The target is a bacterial transcriptional regulator of the BadM/Rrf2 family.

Target sequence: MKINMETDYALRIMRCIAGRDSVTDAKTVSELVGVSLRFTLKILGKLTAGGVLLSHKGANGGYELSRPADRITMRQIIEIIDGPLVISRCLSENFVCRHENGTDSCDCFFNRVFDEINMTIAAKLDSVTIADAVIGRERAN

Starting nanobody, numbered sequentially: QVQLQESGGGLVQAGGSLRLSCAASGSIVSNNVLTWYRQAPGKQREWVATMDISGPAEYASSVEGRFTLSRDNAKNTVYLQMNSLKPEDTAVYYCNLMREDDNYWGQGTQVTVSS

Structure prediction before any mutation:
Amino acid sequence: MKINMETDYALRIMRCIAGRDSVTDAKTVSELVGVSLRFTLKILGKLTAGGVLLSHKGANGGYELSRPADRITMRQIIEIIDGPLVISRCLSENFVCRHENGTDSCDCFFNRVFDEINMTIAAKLDSVTIADAVIGRERAN
Amino acid sequence: QVQLQESGGGLVQAGGSLRLSCAASGSIVSNNVLTWYRQAPGKQREWVATMDISGPAEYASSVEGRFTLSRDNAKNTVYLQMNSLKPEDTAVYYCNLMREDDNYWGQGTQVTVSS
Repeated sequence: MKINMETDYALRIMRCIAGRDSVTDAKTVSELVGVSLRFTLKILGKLTAGGVLLSHKGANGGYELSRPADRITMRQIIEIIDGPLVISRCLSENFVCRHENGTDSCDCFFNRVFDEINMTIAAKLDSVTIADAVIGRERAN
Repeated sequence: QVQLQESGGGLVQAGGSLRLSCAASGSIVSNNVLTWYRQAPGKQREWVATMDISGPAEYASSVEGRFTLSRDNAKNTVYLQMNSLKPEDTAVYYCNLMREDDNYWGQGTQVTVSS
């Protein structure tokens, strides 16, 4: 699994917004995170469509969390940006294991091992919230 | 453009139940995130529950176990089943539909829970 640049910035944008007391406009987010306004708007759109941000239009508009920061996980953000968390082609819903002559059997030993690893990664990402990220930044910085 | 209409509010005794409905114009409920909020007089708007496209519904701690979201894509409607109601649940309930990079609000429906 490889976290791309867009996903990294999405996590930072969510942490930025979560650390503020009010609706935050995209220009302010762009400045605080250090990402171009155009790229910031792209990511904000995805996060809004994914249901973790609430957008407001108008001169006093911007973005806020759609729900409390302790109810938004790293996994949710990663999957909004990158799609379902899958470490192996065998775990993809479009993959057909050819172990049994072109059947779609899934009794492959290595597929089971990768499924267990994938579940472990998902559980860890589900355990880390945006609230944790805000607290962690305050302590490290 | 999307129009949302909440209904099903009213007066109920503590321990009672109500089912709120949020009907959307067009066939848009099936592929969008829908959220219920509530706001009591003099308080800030509170997140109640969210149902996204592919994940399970999520609930605020104050309502978990008592409230249930469901959707009926054929009727383009989302429901909030509210059981074991408490006076603290008294508020105006709003549905919100998140679509693309925008969101839409209903007008709200009053829920009053008497002790």

All structures and binding changes here are a model's predictions, not measurements.

## Variant 1

What does N96F/M98I/N103L do in the binder's CDR3? It is predicted to destabilize the complex severely, so the starting design remains the incumbent. Originally, N96 grazes target L54, M98 rests on target G51 and L54, and N103 touches L54 while hydrogen bonding to target S55. Leucine cannot make side-chain hydrogen bonds, but the variant has no reliable placement, and no single change can be blamed.

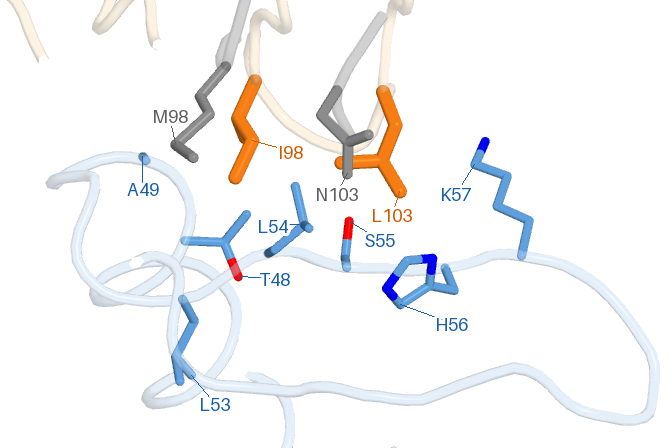
M98I and N103L are overlaid on the earlier pose near target L54 and S55, with old side chains gray, new ones orange and target residues blue. Each close-up shows one of several predicted models, with close polar atoms joined by dashes; a bond that most other predictions lack is treated as absent in the text.

## Variant 2

How does T50E/D101Y/D102G fare, spanning CDR2 and CDR3? Computed binding drops sharply, and the changes are discarded. In the incumbent, T50 brushes target R67, D101's backbone bonds to target S55, and D102 forms a salt bridge with target K57. Glycine gives up that charge pair, though the variant's position is too uncertain to reveal a cause.

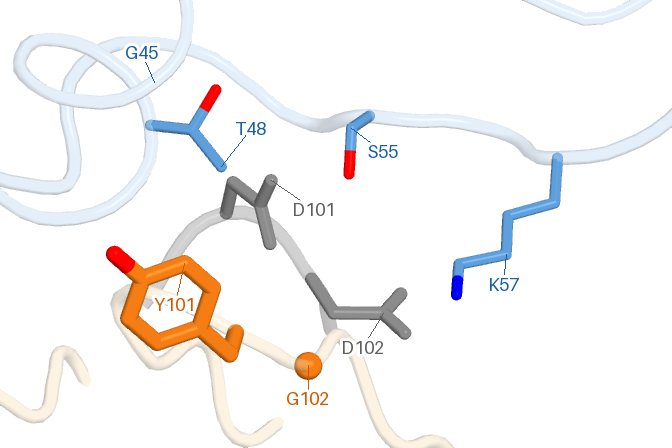
D101Y and D102G are overlaid on the earlier pose near target G45, S55 and K57.

## Variant 3

What follows from N96Y alone? It is expected to hurt badly and is dropped. The asparagine only skims target L54, and with tyrosine the model finds no dependable arrangement. The ring may need more room than is available.

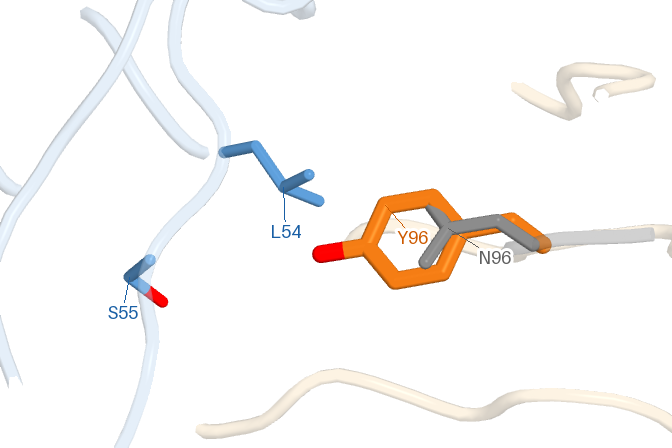
N96Y is shown with target L54 and S55.

## Variant 4

What happens with M98S in CDR3? Computed binding goes up, making this the incumbent. Methionine lies against target G51 and L54, whereas serine sits against target A49. A shorter side chain plausibly lets the loop settle more comfortably against this helix.

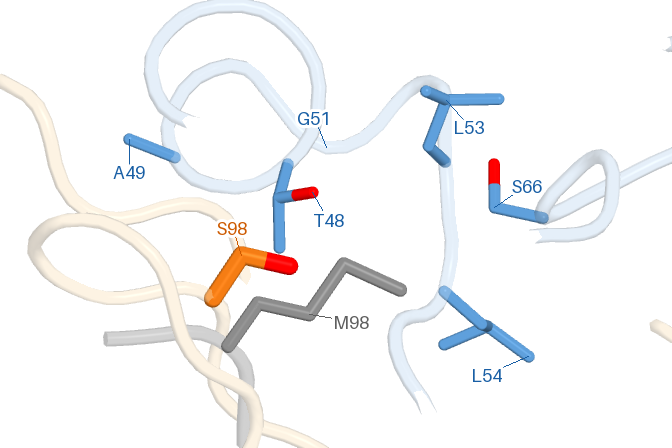
M98S is shown with target A49, G51 and L54.

## Variant 5

How does Y59N in CDR2 compare? It is predicted to be tolerated, with no real gain, so Y59 stays. Both residues hydrogen bond to target R71 through their backbone, which probably explains why the side chain matters little.

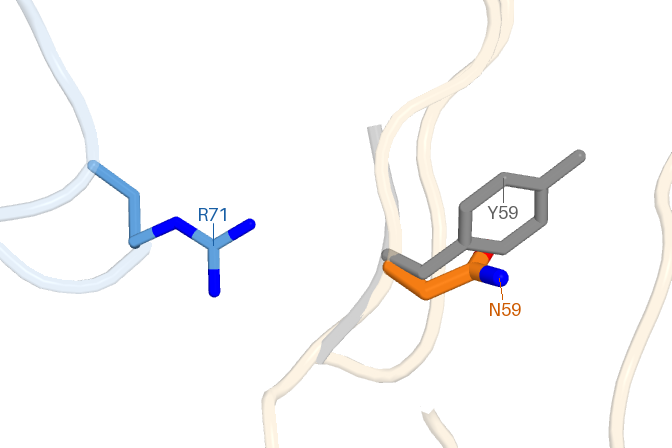
Y59N is shown with target R71.

## Variant 6

What is the effect of V33D in CDR1? The variant comes out far behind in the prediction and is set aside. Valine covers target G50 and G51, while the aspartate variant cannot be placed with confidence. Glycines offer no countercharge, so burying an acid there is probably costly.

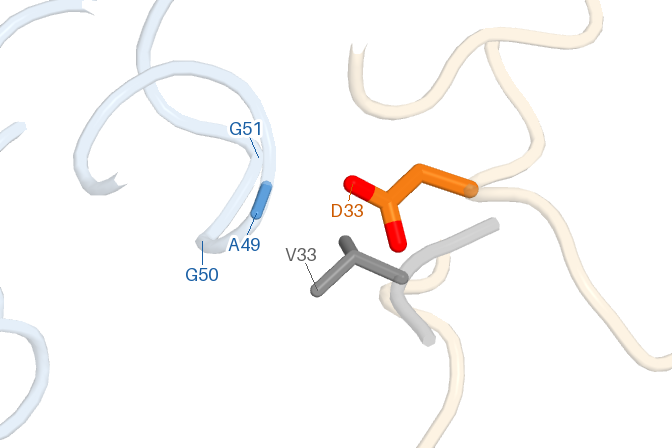
V33D is shown with target A49, G50 and G51.

## Variant 7

And V33N, at the same position? This is also predicted to be very damaging, so valine remains. Asparagine still touches target G51 and bonds to the backbone of target T48 and A49. Binder D52 gains a salt bridge with target R67, but CDR3 loses its backbone bond to target A49 and contacts with G45 and L54. Together, the two variants suggest that position 33 needs a nonpolar side chain.

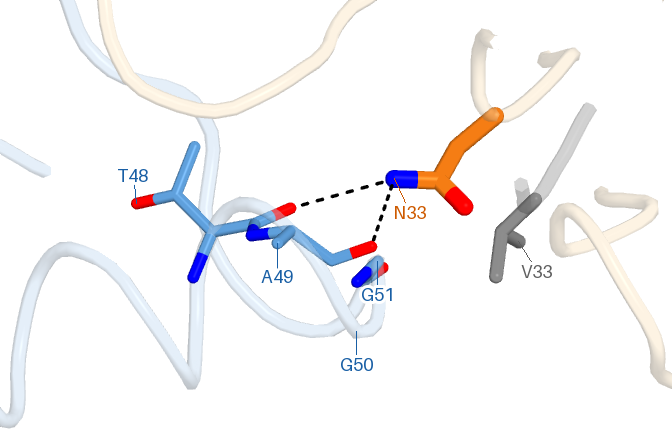
V33N is shown with target T48, A49, G50 and G51.

## Variant 8

Where does S98A leave the design? It is predicted to stabilize the complex and becomes the incumbent. Alanine keeps serine's contact with target A49, and binder T50 gains a hydrogen bond to target R67. A methyl group may suit its nonpolar neighbour better than a hydroxyl does.

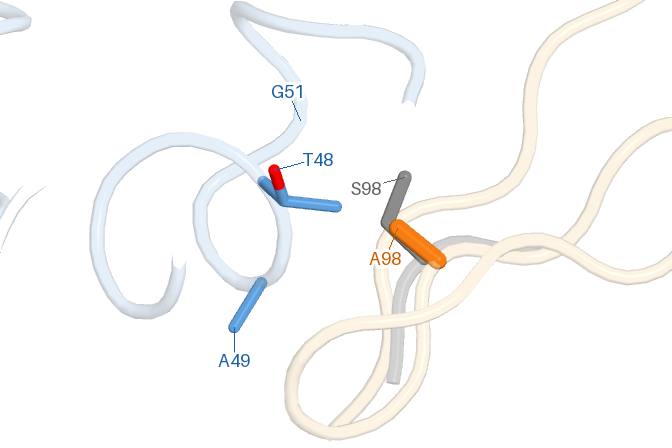
S98A is shown with target T48, A49 and G51.

## Variant 9

How does N96Y behave now that position 98 is alanine? Computed binding goes down, and N96 is retained. Tyrosine turns a glancing touch on target L54 into full contact and bonds to the backbone of target S55. However, binder N103 loses L54, A98 shifts from target A49 to T48, and E100 picks up target K46. The ring seems to win its contacts by displacing the loop.

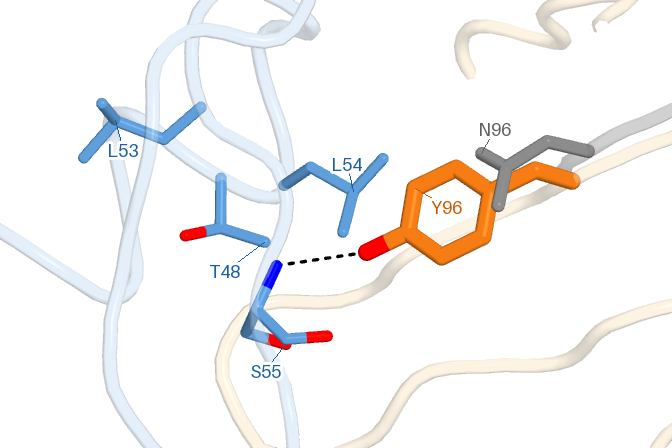
N96Y is shown with target T48, L54 and S55.

## Variant 10

What comes of D101T in CDR3? The prediction is essentially level, and the incumbent stands. Both residues lie against target G45, and threonine adds a bond from its backbone to target S55. The acidic charge appears dispensable.

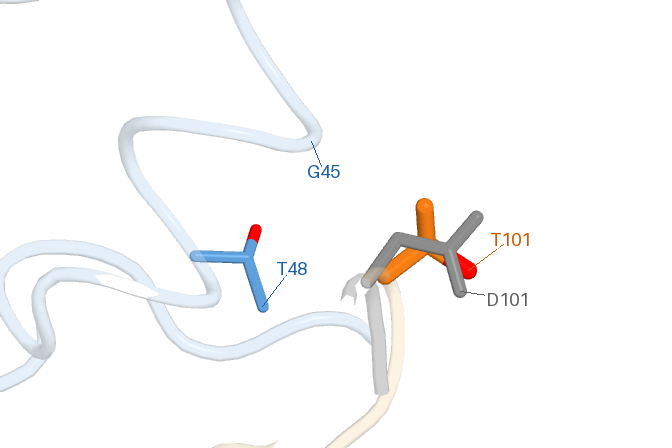
D101T is shown with target G45 and T48.

## Variant 11

What about its neighbour, E100P? Computed binding hardly moves, so E100 stays. Glutamate forms a backbone-to-backbone bond with target A49. Proline, which has no amide hydrogen, instead nestles against target G45 and A49, perhaps making up for the lost bond.

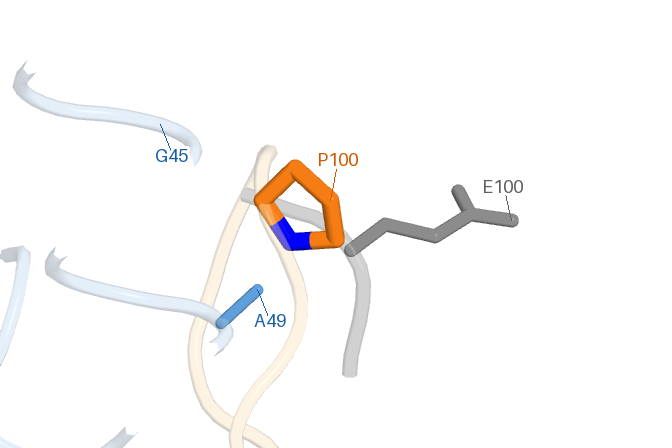
E100P is shown with target G45 and A49.

## Variant 12

How does E58Q/A98S/N103S perform across CDR2 and CDR3? It is expected to hurt and is not kept. Q58 replaces a salt bridge to target R67 and a bond to target Q76 with hydrogen bonds to R67 and the backbone of target R71. S98 only brushes target A49 and its surroundings, and S103 still bonds to target S55 but leaves L54. Binder T50 also loses its bond to R67. Any of these losses could contribute.

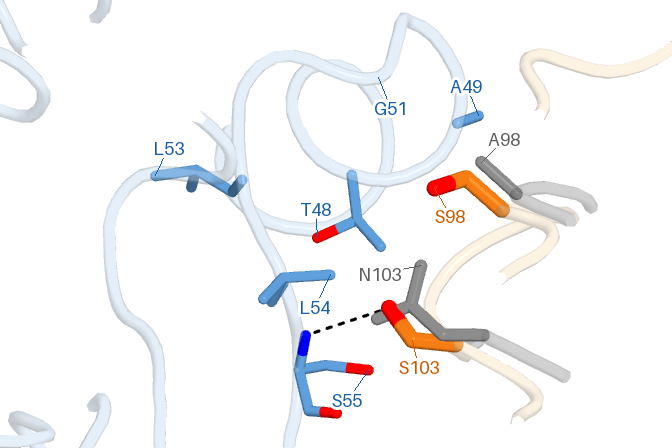
N103S and A98S are shown with target A49, L54 and S55.

## Variant 13

What does E100K/D101Y/N103Q do to CDR3? It is predicted to destabilize the complex greatly and is rejected. K100 loses the backbone bond to target A49 and, like Y101, lies against target G45. Q103 keeps target L54, adds T48, and bonds to the backbone of L53 and S55. These contacts do not explain so large a drop. Removing two acids and adding a lysine near target K46 may be electrostatically unfavorable.

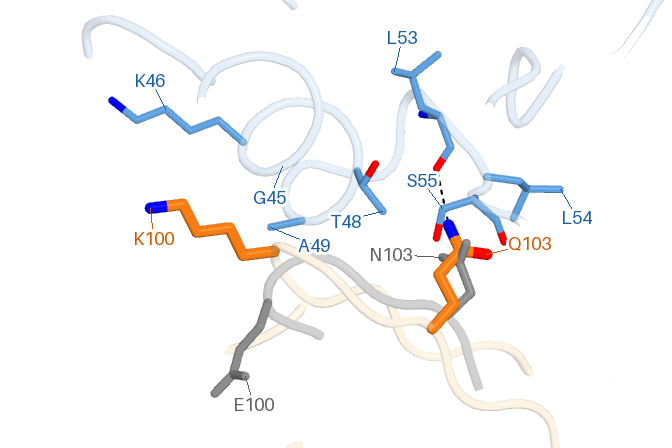
N103Q and E100K are shown with target G45, K46, L54 and S55.

## Variant 14

How does A98S/E100F/N103S measure up? It comes out behind in the prediction, leaving the incumbent in place. S98 moves from target A49 to T48, and F100 trades the A49 backbone bond for contact with target K42, G45 and K46. S103 keeps a bond to target S55 but loses L54. The ring's added surface apparently fails to offset the losses, though the three effects cannot be separated.

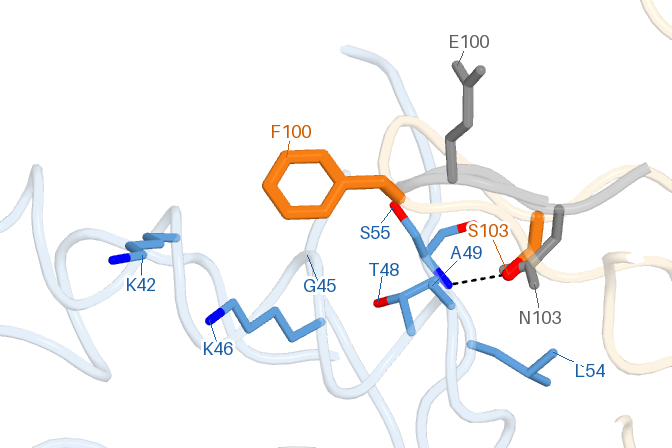
N103S and E100F are shown with target K42, G45, K46 and S55.

## Variant 15

What results from D52Y in CDR2? It is predicted to be advantageous and is carried forward. Aspartate has no lasting contact with the target, while tyrosine hydrogen bonds to target R67 and binder T50 lets go of it. The longer side chain may reach the arginine with better geometry.

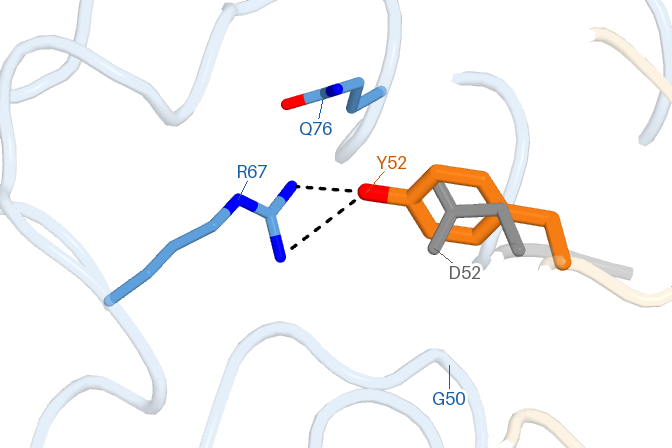
D52Y is shown with target G50, R67 and Q76.

## Variant 16

What happens when G55W/A98S/D102G alters CDR2 and CDR3 together? Computed binding rises, giving a new incumbent. Binder G55 has no steady partner, whereas W55 lies across target Q76, E79 and I80 and hydrogen bonds to E79. S98 keeps target A49, and G102 gives up target K57, only grazing T48 and S55. Tryptophan's broad ring and NH donor suit this partly polar helix surface and are a plausible source of the gain, but no variant tests that change alone.

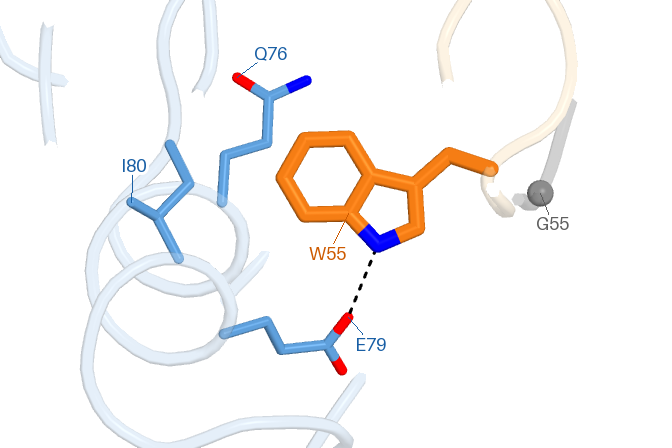
G55W is shown with target Q76, E79 and I80.

## Variant 17

How does Y59N/R99L/N103F fare in the same two loops? It is predicted to be highly damaging, so the incumbent holds. N59 preserves the backbone bond to target R71, and L99, like arginine, only skims the target. F103 abandons target L54 and the bond to S55, resting on S55 and H56 instead. Binder Y37 also loses target L54, and S98 loses A49. Since Y59N was neutral earlier, the CDR3 changes are the likelier cause, particularly N103F.

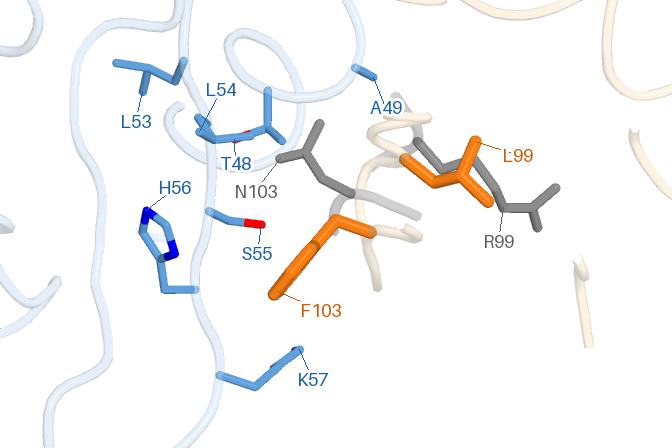
N103F and R99L are shown with target A49, L54, S55 and H56.

## What this target wants

Variant 16 is the best design overall. It carries D52Y/G55W/M98S/D102G relative to the start and comes out far ahead of it in the prediction, with a confidently modelled interface.

Final sequence: QVQLQESGGGLVQAGGSLRLSCAASGSIVSNNVLTWYRQAPGKQREWVATMYISWPAEYASSVEGRFTLSRDNAKNTVYLQMNSLKPEDTAVYYCNLSREDGNYWGQGTQVTVSS

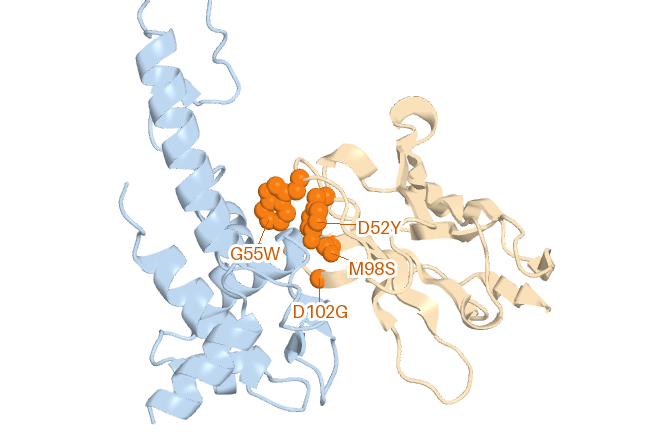
The final complex is shown with the target pale blue, the binder pale orange and side chains that differ from the start as orange spheres.

The predictions favor a nonpolar binder V33 over target G50 and G51, and a small residue at binder 98 beside target A49, with alanine ahead of serine when compared directly. Every variant replacing N103 loses ground, although always alongside other changes, so asparagine remains the supported choice for reaching target L54 and S55.

In CDR2, the predictions favor Y52 bonding to target R67, with E58 supplying a countercharge, and probably W55 covering target Q76, E79 and I80. The framework, never varied, also carries the interface: Y37 and W105 meet target L54, R45 pairs with target E64, and W47 rests on target R67, P68 and R71.

Binder positions 59, 100 and 101 tolerate asparagine, proline and threonine respectively. The predictions argue against polar residues at 33, an aromatic ring at 96, a long side chain at 98 and, less certainly, new rings elsewhere in CDR3, where added contacts tend to come at the expense of those with target A49 and L54.